# A nanobody against an NTF2 fold domain

## The starting design and its site

The starting design is a 117-residue nanobody that sits against several strands and neighbouring loops of an NTF2 fold domain-containing protein from a Verrucomicrobiota bacterium. The structures and binding outcomes described here are all computational predictions, not experimental measurements.

Target sequence: MRAAFLTVLLAVFSANAQVKDPWTQPHALVPDKETAIKIAEAVLFPIYGEGRISGERPYKVTLTDGFWRVTGSLPPTLPGEVMFGGTFYITISQWDARVIEIGHEE

Starting nanobody: QVQLQESGGGLVQPGGSLRLSCAASGSISRGFILGWYRQAPGKQRELVAAISSVGVAKYADSVKGRFTISRDNAKNTVYLQMNSLKPEDTAVYYCTAYNFRTEERYWGQGTQVTVSS

Predicted starting complex, target first:
Amino acid sequence: MRAAFLTVLLAVFSANAQVKDPWTQPHALVPDKETAIKIAEAVLFPIYGEGRISGERPYKVTLTDGFWRVTGSLPPTLPGEVMFGGTFYITISQWDARVIEIGHEE
Amino acid sequence: QVQLQESGGGLVQPGGSLRLSCAASGSISRGFILGWYRQAPGKQRELVAAISSVGVAKYADSVKGRFTISRDNAKNTVYLQMNSLKPEDTAVYYCTAYNFRTEERYWGQGTQVTVSS
């Protein structure tokens, strides 16, 4: 009988439904630039050194298709001066804060 | 340069399914996000779904639970499985590739999806 089968399925679903998930994620974990920068620094400072990373401010911060990109800047130069070297880069998922790509160019 | 070729669009009844494919030619690096945008007549082009090279996906709220994006890195191909289609899903669907390193975005020519009874 269809009602008897539904009752068995509902009891199984009811048992599962009574197990409350302690956290169901309602919103993106990285909702804004400021949060993206904090995560970027927290990850990059131990790897590359606080002085090196913070010396690449101001950061460029963009959000594209749900992915934050944070990159450093080269220091300003005097007229006729050429600066060599690269900056850090990091890509972070807006939704769950996963680091997708990270590095520092020479 | 990256060239993108879509396939799989067409006409389907409400509640039906379609699977879009997009083959990318050229060099695809780990810094590329692949995905799908759509544009309905008189509306702005909007993100549908995007997927990183490691399989982390983003969906528009309007398609969550109905659409699934996937990526085959060996074939440089991105797929959009569209289930439980609604008339409001009617649009031209564009494959896209975005390179975070160069900040360049590439577009396919688009494929029409029409959901009509």
């Amino acid at each position: 009988m269809r009602a008897a089968f539904l009752t068995v399925l509902l009891a199984v679903f009811s048992a599962n439904a009574q197990v409350k998930d302690p956290w169901t994620q309602p919103h993106a974990l990285v909702p804004d630039k400021e949060t993206a920068i904090k995560i970027a620094e927290a990850v990059l400072f131990p790897i590359y050194g606080e002085g090196r990373i913070s010396g690449e401010r101001p950061y460029k911060v963009t959000l594209t298709d749900g992915f934050w990109r944070v990159t450093g800047s080269l220091p300003p130069t005097l007229p006729g001066e050429v600066m060599f070297g690269g900056t850090f880069y990091i890509t972070i998922s807006q939704w769950d804060a996963r680091v997708i790509e990270i590095g520092h160019e020479e | 340069q990256v060239q993108l070729q879509e396939s799989g669009g067409g006409l389907v009844q409400p509640g039906g399914s379609l699977r879009l494919s997009c083959a990318a030619s050229g060099s695809i690096s780990r810094g590329f996000i692949l995905g799908w945008y759509r544009q309905a007549p008189g509306k702005q082009r909007e993100l549908v779904a995007a997927i990183s090279s490691v399989g982390v996906a983003k969906y528009a709220d309007s398609v969550k639970g109905r659409f699934t994006i996937s990526r085959d890195n060996a074939k440089n191909t991105v797929y959009l499985q569209m289930n439980s289609l609604k008339p409001e899903d009617t649009a031209v669907y564009y494959c896209t590739a975005y390179n975070f390193r160069t900040e360049e975005r590439y577009w396919g020519q688009g494929t029409q999806v029409t959901v009509s009874s």

Residues are numbered sequentially along each chain, without an antibody numbering scheme.

The target's Phe67 is surrounded by binder residues from each CDR loop: Ile33 in CDR1, Ser52 and Val56 in CDR2, and Phe100 in CDR3. The target's Asp65 meets the binder's framework at Tyr37 and Leu47, touches binder Ala50 and forms a salt bridge with binder Arg105. Another salt bridge joins binder Glu103 to target Lys60. Each trial mutates the running best, initially this design, and is compared with it.

## The CDR loops over the target's strands

Trial 1 makes F100V in CDR3, and the variant ranks far worse. The binder's Phe100 lies across target Thr64, Phe67, Arg69 and Thr91, whereas with valine the model cannot settle on a binding position. Valine is hydrophobic too, but is probably too short to cover this broad patch. The starting design stays.

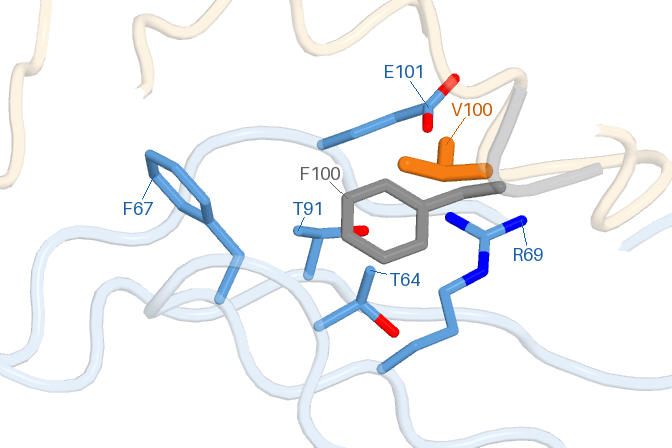
F100V laid onto the earlier design's pose, with the old side chain gray, the new one orange, and target Thr64, Phe67, Arg69, Thr91 and Glu101 blue. The close-ups each come from a single predicted structure, whose polar contacts are dashed; some don't hold up in repeat predictions, and the text doesn't count them.

With F32W in CDR1, trial 2 is expected to be a stronger binder and becomes the running best. Neither aromatic side chain keeps a lasting contact with the target, so the contacts do not explain the gain. The larger ring might help support the loop's shape.

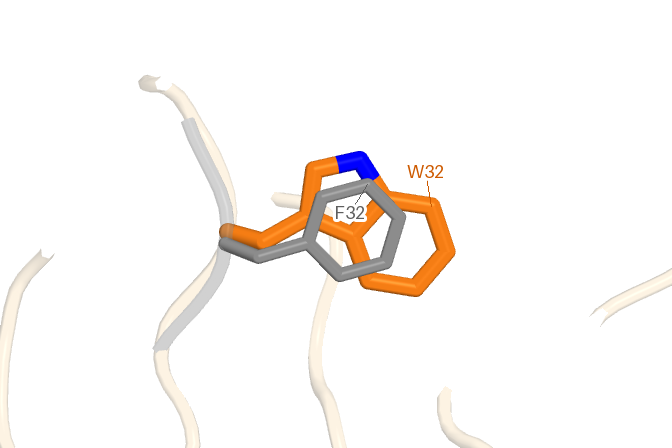
F32W, with no target residue close enough to be drawn.

Trial 3 combines V56M/R101Y, which the calculation strongly disfavors. The binder's Val56 nestles against target Phe67, Arg98 and Ile100, while its Arg101 in CDR3 only grazes target Arg69. The variant cannot be placed reliably and is dropped. Long, flexible methionine may fit poorly where compact valine sits, but either mutation could be responsible.

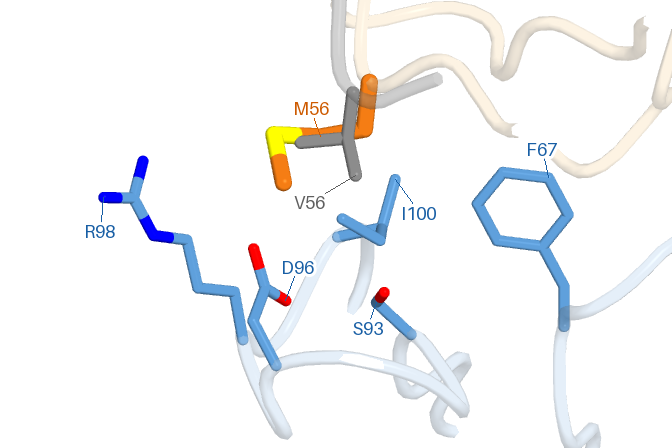
V56M beside target Phe67, Ser93, Asp96, Arg98 and Ile100.

## CDR2 beside the target's Asp65–Gly66 loop

K58N, in trial 4, is more likely to bind, by the model, and is carried forward. The binder's Lys58 rests against target Asp65 and Gly66. Asparagine hydrogen-bonds to the backbone of that aspartate and touches target Gly66 and Phe67, while contact with target Ile100 passes from binder Val54 to Ser52. A less flexible, uncharged side chain may suit this loop better than lysine.

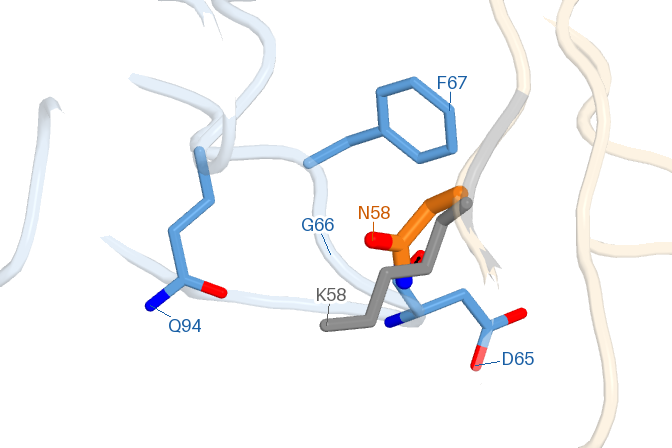
K58N beside target Asp65, Gly66, Phe67 and Gln94.

Trial 5 changes the same position with N58Y and ranks about the same. Tyrosine gives up the backbone hydrogen bond and the contact with target Phe67, but lies along target Asp65 and Gly66 and hydrogen-bonds to target Gln94. Binder Lys64 now touches target Trp95, and binder Val54 takes target Ile100 back from Ser52. The exchanges appear to balance, and the running best keeps Asn58.

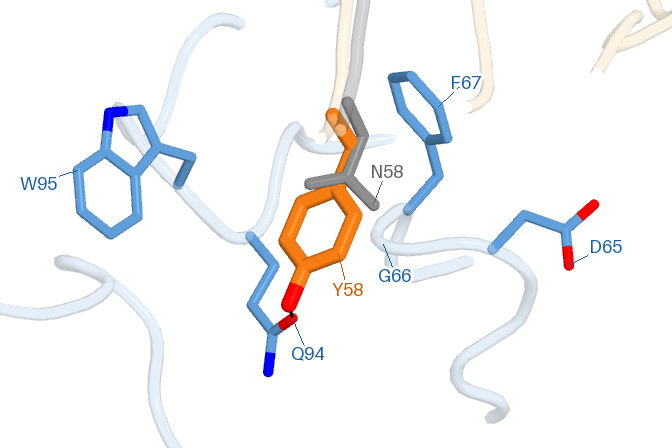
N58Y beside target Asp65, Gly66, Phe67, Gln94 and Trp95.

The pair S52A/A57L in trial 6 is expected to be a weaker binder and is set aside. Alanine at binder position 52 touches target Phe67 and Ile100 just as serine does, and position 57 stays off the target with either side chain. However, binder Ala50 loses target Asp65, and binder Asn58 loses target Gly66. This suggests a shift in CDR2, which cannot be assigned to either mutation alone.

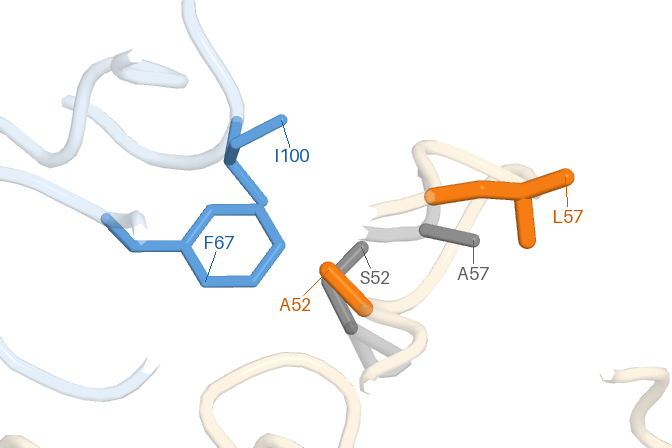
S52A/A57L with target Phe67 and Ile100.

## Target Phe67 and the charged residues around it

Trial 7 adds a hydroxyl to the CDR3 ring with F100Y, and the design ranks worse. Tyrosine still meets target Arg69 and Thr91 and gains a hydrogen bond to target Glu101, but leaves target Thr64 and Phe67. The new bond apparently does not repay the lost packing, so the binder keeps Phe100.

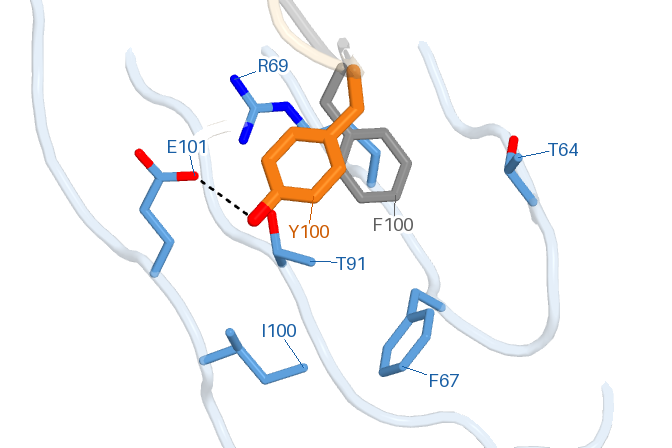
F100Y among target Thr64, Phe67, Arg69, Thr91, Ile100 and Glu101.

The calculation favors trial 8, I28T/I33L in CDR1, which becomes the running best. Binder position 28 makes no lasting target contact before or after. At position 33, isoleucine touches target Phe67, and leucine reaches target Asp65 as well. Binder Arg30 gains a salt bridge to target Glu101, and binder Val54 replaces Ser52 against target Ile100. Leucine branches farther from the backbone and may fill the space better, but the gain belongs to the pair.

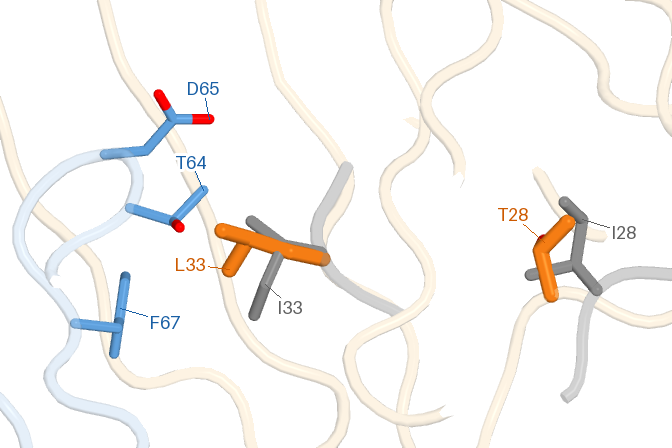
I33L/I28T with target Thr64, Asp65 and Phe67.

Trial 9, N58Y/E103V, is less likely to bind, by the model, and neither mutation is kept. Binder Tyr58 again trades the backbone hydrogen bond for one to target Gln94, and here also touches target Trp95. In CDR3, valine cannot replace the salt bridge from binder Glu103 to target Lys60. Since N58Y alone made little difference on an earlier design, the missing charge pair is the likelier cause.

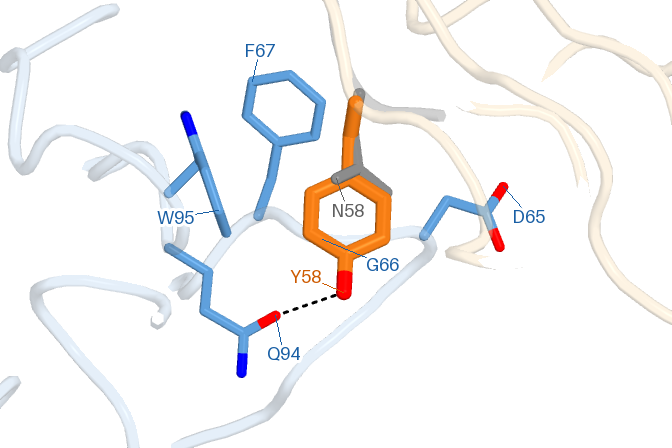
N58Y beside target Asp65, Gly66, Phe67, Gln94 and Trp95.

In trial 10, F100D is expected to be a much weaker binder. The running best's Phe100 covers target Phe67, Arg69 and Thr91, but aspartate retains only Arg69 and brings a negative charge close to target Glu101. The binder's Arg30 salt bridge and its Val54 contact with target Ile100 also disappear. Lost packing and repulsion probably both contribute, and the mutation is dropped.

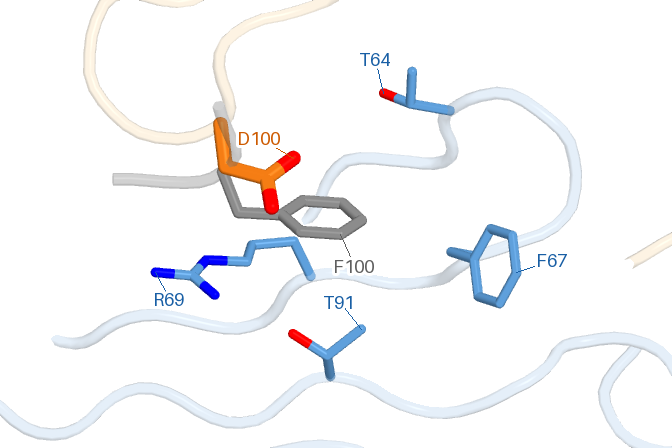
F100D among target Thr64, Phe67, Arg69 and Thr91.

Trial 11 joins A50F/F100N and ranks far worse, leaving the running best unchanged. Binder Ala50 had touched target Asp65, and binder Phe100 had covered the strands, but now no dependable pose emerges. A bulky ring may crowd the first site while a small amide leaves the second underfilled. The trial cannot separate these effects.

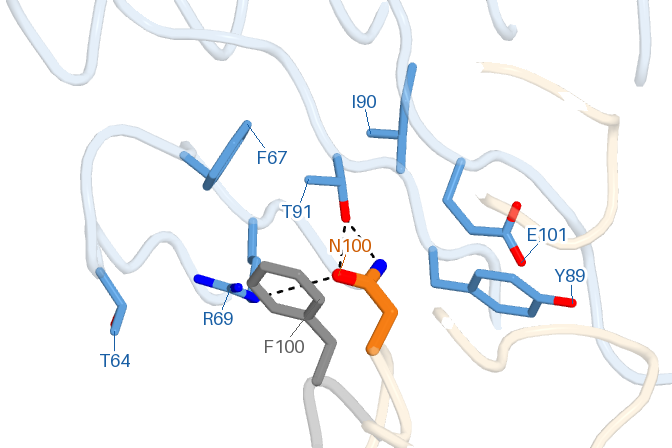
F100N among target Thr64, Phe67, Arg69, Tyr89, Ile90, Thr91 and Glu101.

## The surface facing target Thr64 and Asp65

L33N in trial 12 is strongly disfavored by the calculation. The binder's Leu33 spans target Asp65 and Phe67, whereas asparagine touches only Phe67, and binder Tyr37 also loses its packing against target Asp65. Asparagine resembles leucine in shape, so its polarity beside an aromatic ring is a plausible problem. Leucine stays.

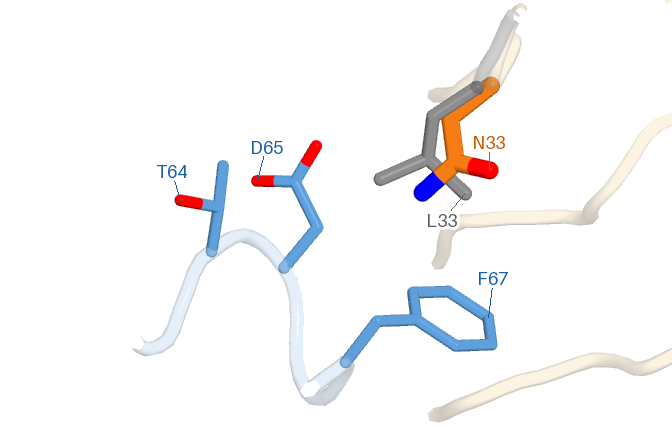
L33N beside target Thr64, Asp65 and Phe67.

Trial 13, Y98W in CDR3, is about as likely to bind as the running best, by the model. Both rings lean on target Thr64, and the larger one finds no new partner. The position seems to tolerate either aromatic, and the binder retains Tyr98.

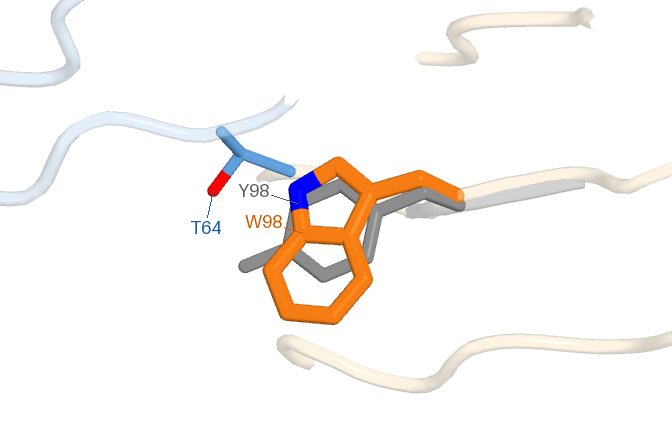
Y98W beside target Thr64.

Trial 14 makes L33Q, which ranks far worse and is discarded. Glutamine stays against target Phe67 and hydrogen-bonds to target Asp65, and binder Phe100 regains target Thr64. Yet the binder loses the Arg30 salt bridge, along with contacts from Ser52 to target Phe67 and from Val54 to target Ile100. Together with L33N, this suggests that the position needs a hydrophobic side chain even when a polar one can find a partner.

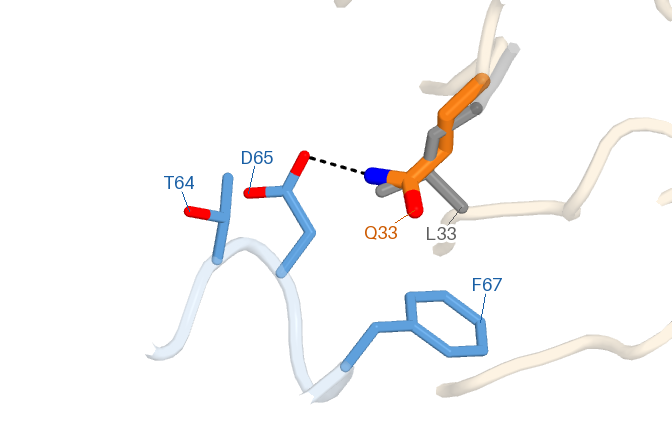
L33Q beside target Thr64, Asp65 and Phe67.

With A50D in CDR2, trial 15 is much less likely to bind, by the model. The binder's Ala50 sits directly against target Asp65, and the variant has no reliable bound arrangement. Forcing a larger, negative side chain against another carboxylate probably brings both crowding and repulsion. Alanine remains.

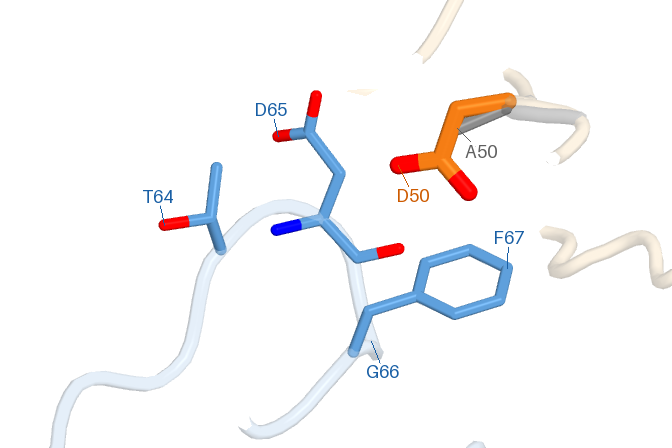
A50D laid onto the earlier design's pose, with target Thr64, Asp65, Gly66 and Phe67.

## The edges of the interface

N58H, in trial 16, ranks about level with the running best and is not adopted. Histidine touches target Asp65, Gly66 and Phe67 without asparagine's backbone hydrogen bond. As tyrosine also does without it, that particular bond seems dispensable when a ring lies along the loop.

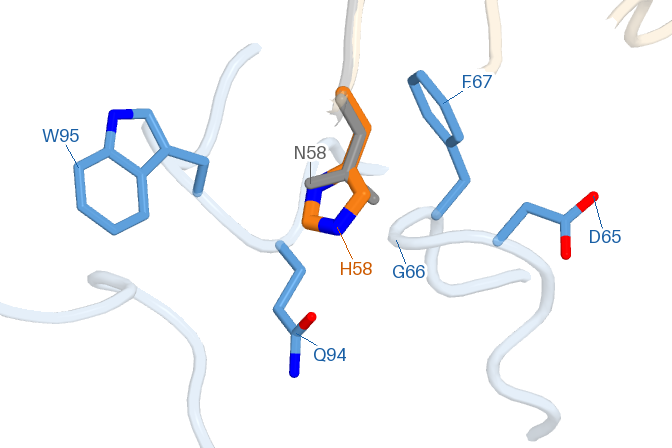
N58H beside target Asp65, Gly66, Phe67, Gln94 and Trp95.

Trial 17 pairs G31P/V54I, and the calculation neither favors nor disfavors it. Proline in CDR1 only brushes target Glu101, as glycine does, and isoleucine in CDR2 meets target Ile100, as valine does. The added rigidity and bulk bring no new partners at these positions, and the running best stands.

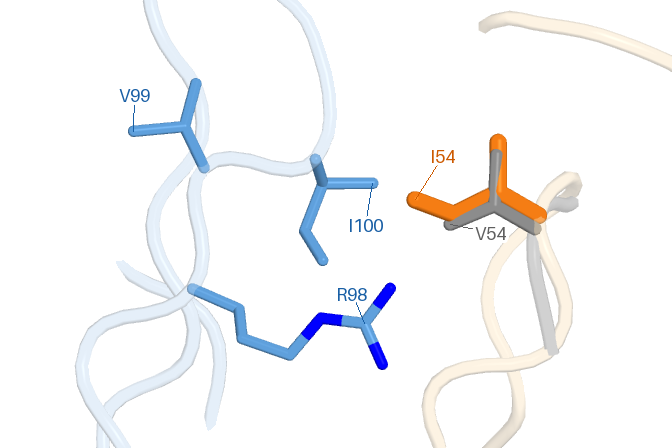
V54I beside target Arg98, Val99 and Ile100.

In trial 18, R105I in CDR3 is expected to be a far weaker binder and is not kept. The binder's Arg105 forms a salt bridge with target Asp65, and with isoleucine the model finds no convincing placement. That aspartate is closely surrounded by binder residues and probably needs a positive partner to offset its loss of water.

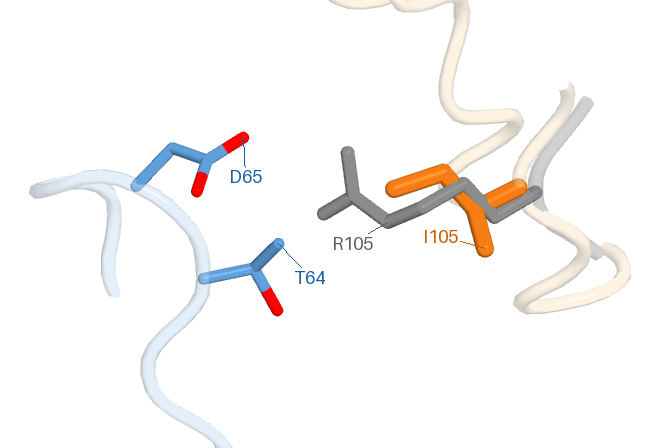
R105I beside target Thr64 and Asp65.

## The whole interface

The best design overall comes from trial 8 and carries I28T/F32W/I33L/K58N. It ranks far better than the start, and its interface is predicted with confidence.

Final nanobody: QVQLQESGGGLVQPGGSLRLSCAASGSTSRGWLLGWYRQAPGKQRELVAAISSVGVANYADSVKGRFTISRDNAKNTVYLQMNSLKPEDTAVYYCTAYNFRTEERYWGQGTQVTVSS

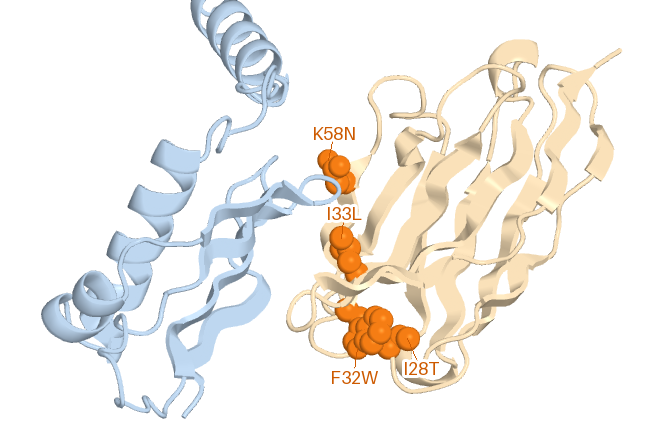
The whole final complex, with the target pale blue, the binder pale orange and side chains that differ from the start as orange spheres.

The predictions favor hydrophobic cover around the target's Phe67. At binder position 100, phenylalanine does better than every alternative tried, including tyrosine. Position 33 favors an aliphatic side chain, leucine in the best design, over an amide. Binder Ser52 and Val56 complete this cover and Val54 meets target Ile100, though none of these was mutated alone.

Around the target's Asp65, the predictions favor Arg105 as a charge partner and small, neutral Ala50 alongside, with the untested Tyr37 and Leu47 contributing from the framework. The salt bridge from binder Glu103 to target Lys60 also appears worth keeping, and binder Arg30 pairs with target Glu101. Binder position 58 accepts asparagine, tyrosine or histidine, position 98 accepts tyrosine or tryptophan, and tryptophan is favored at position 32 for reasons the contacts do not reveal.

The changes to avoid, by these predictions, are a smaller or more polar residue at binder position 100, an amide at 33, an acid at 50 and removal of the positive charge at 105. A new hydrogen bond is not expected to make up for disturbed packing around the target's Phe67.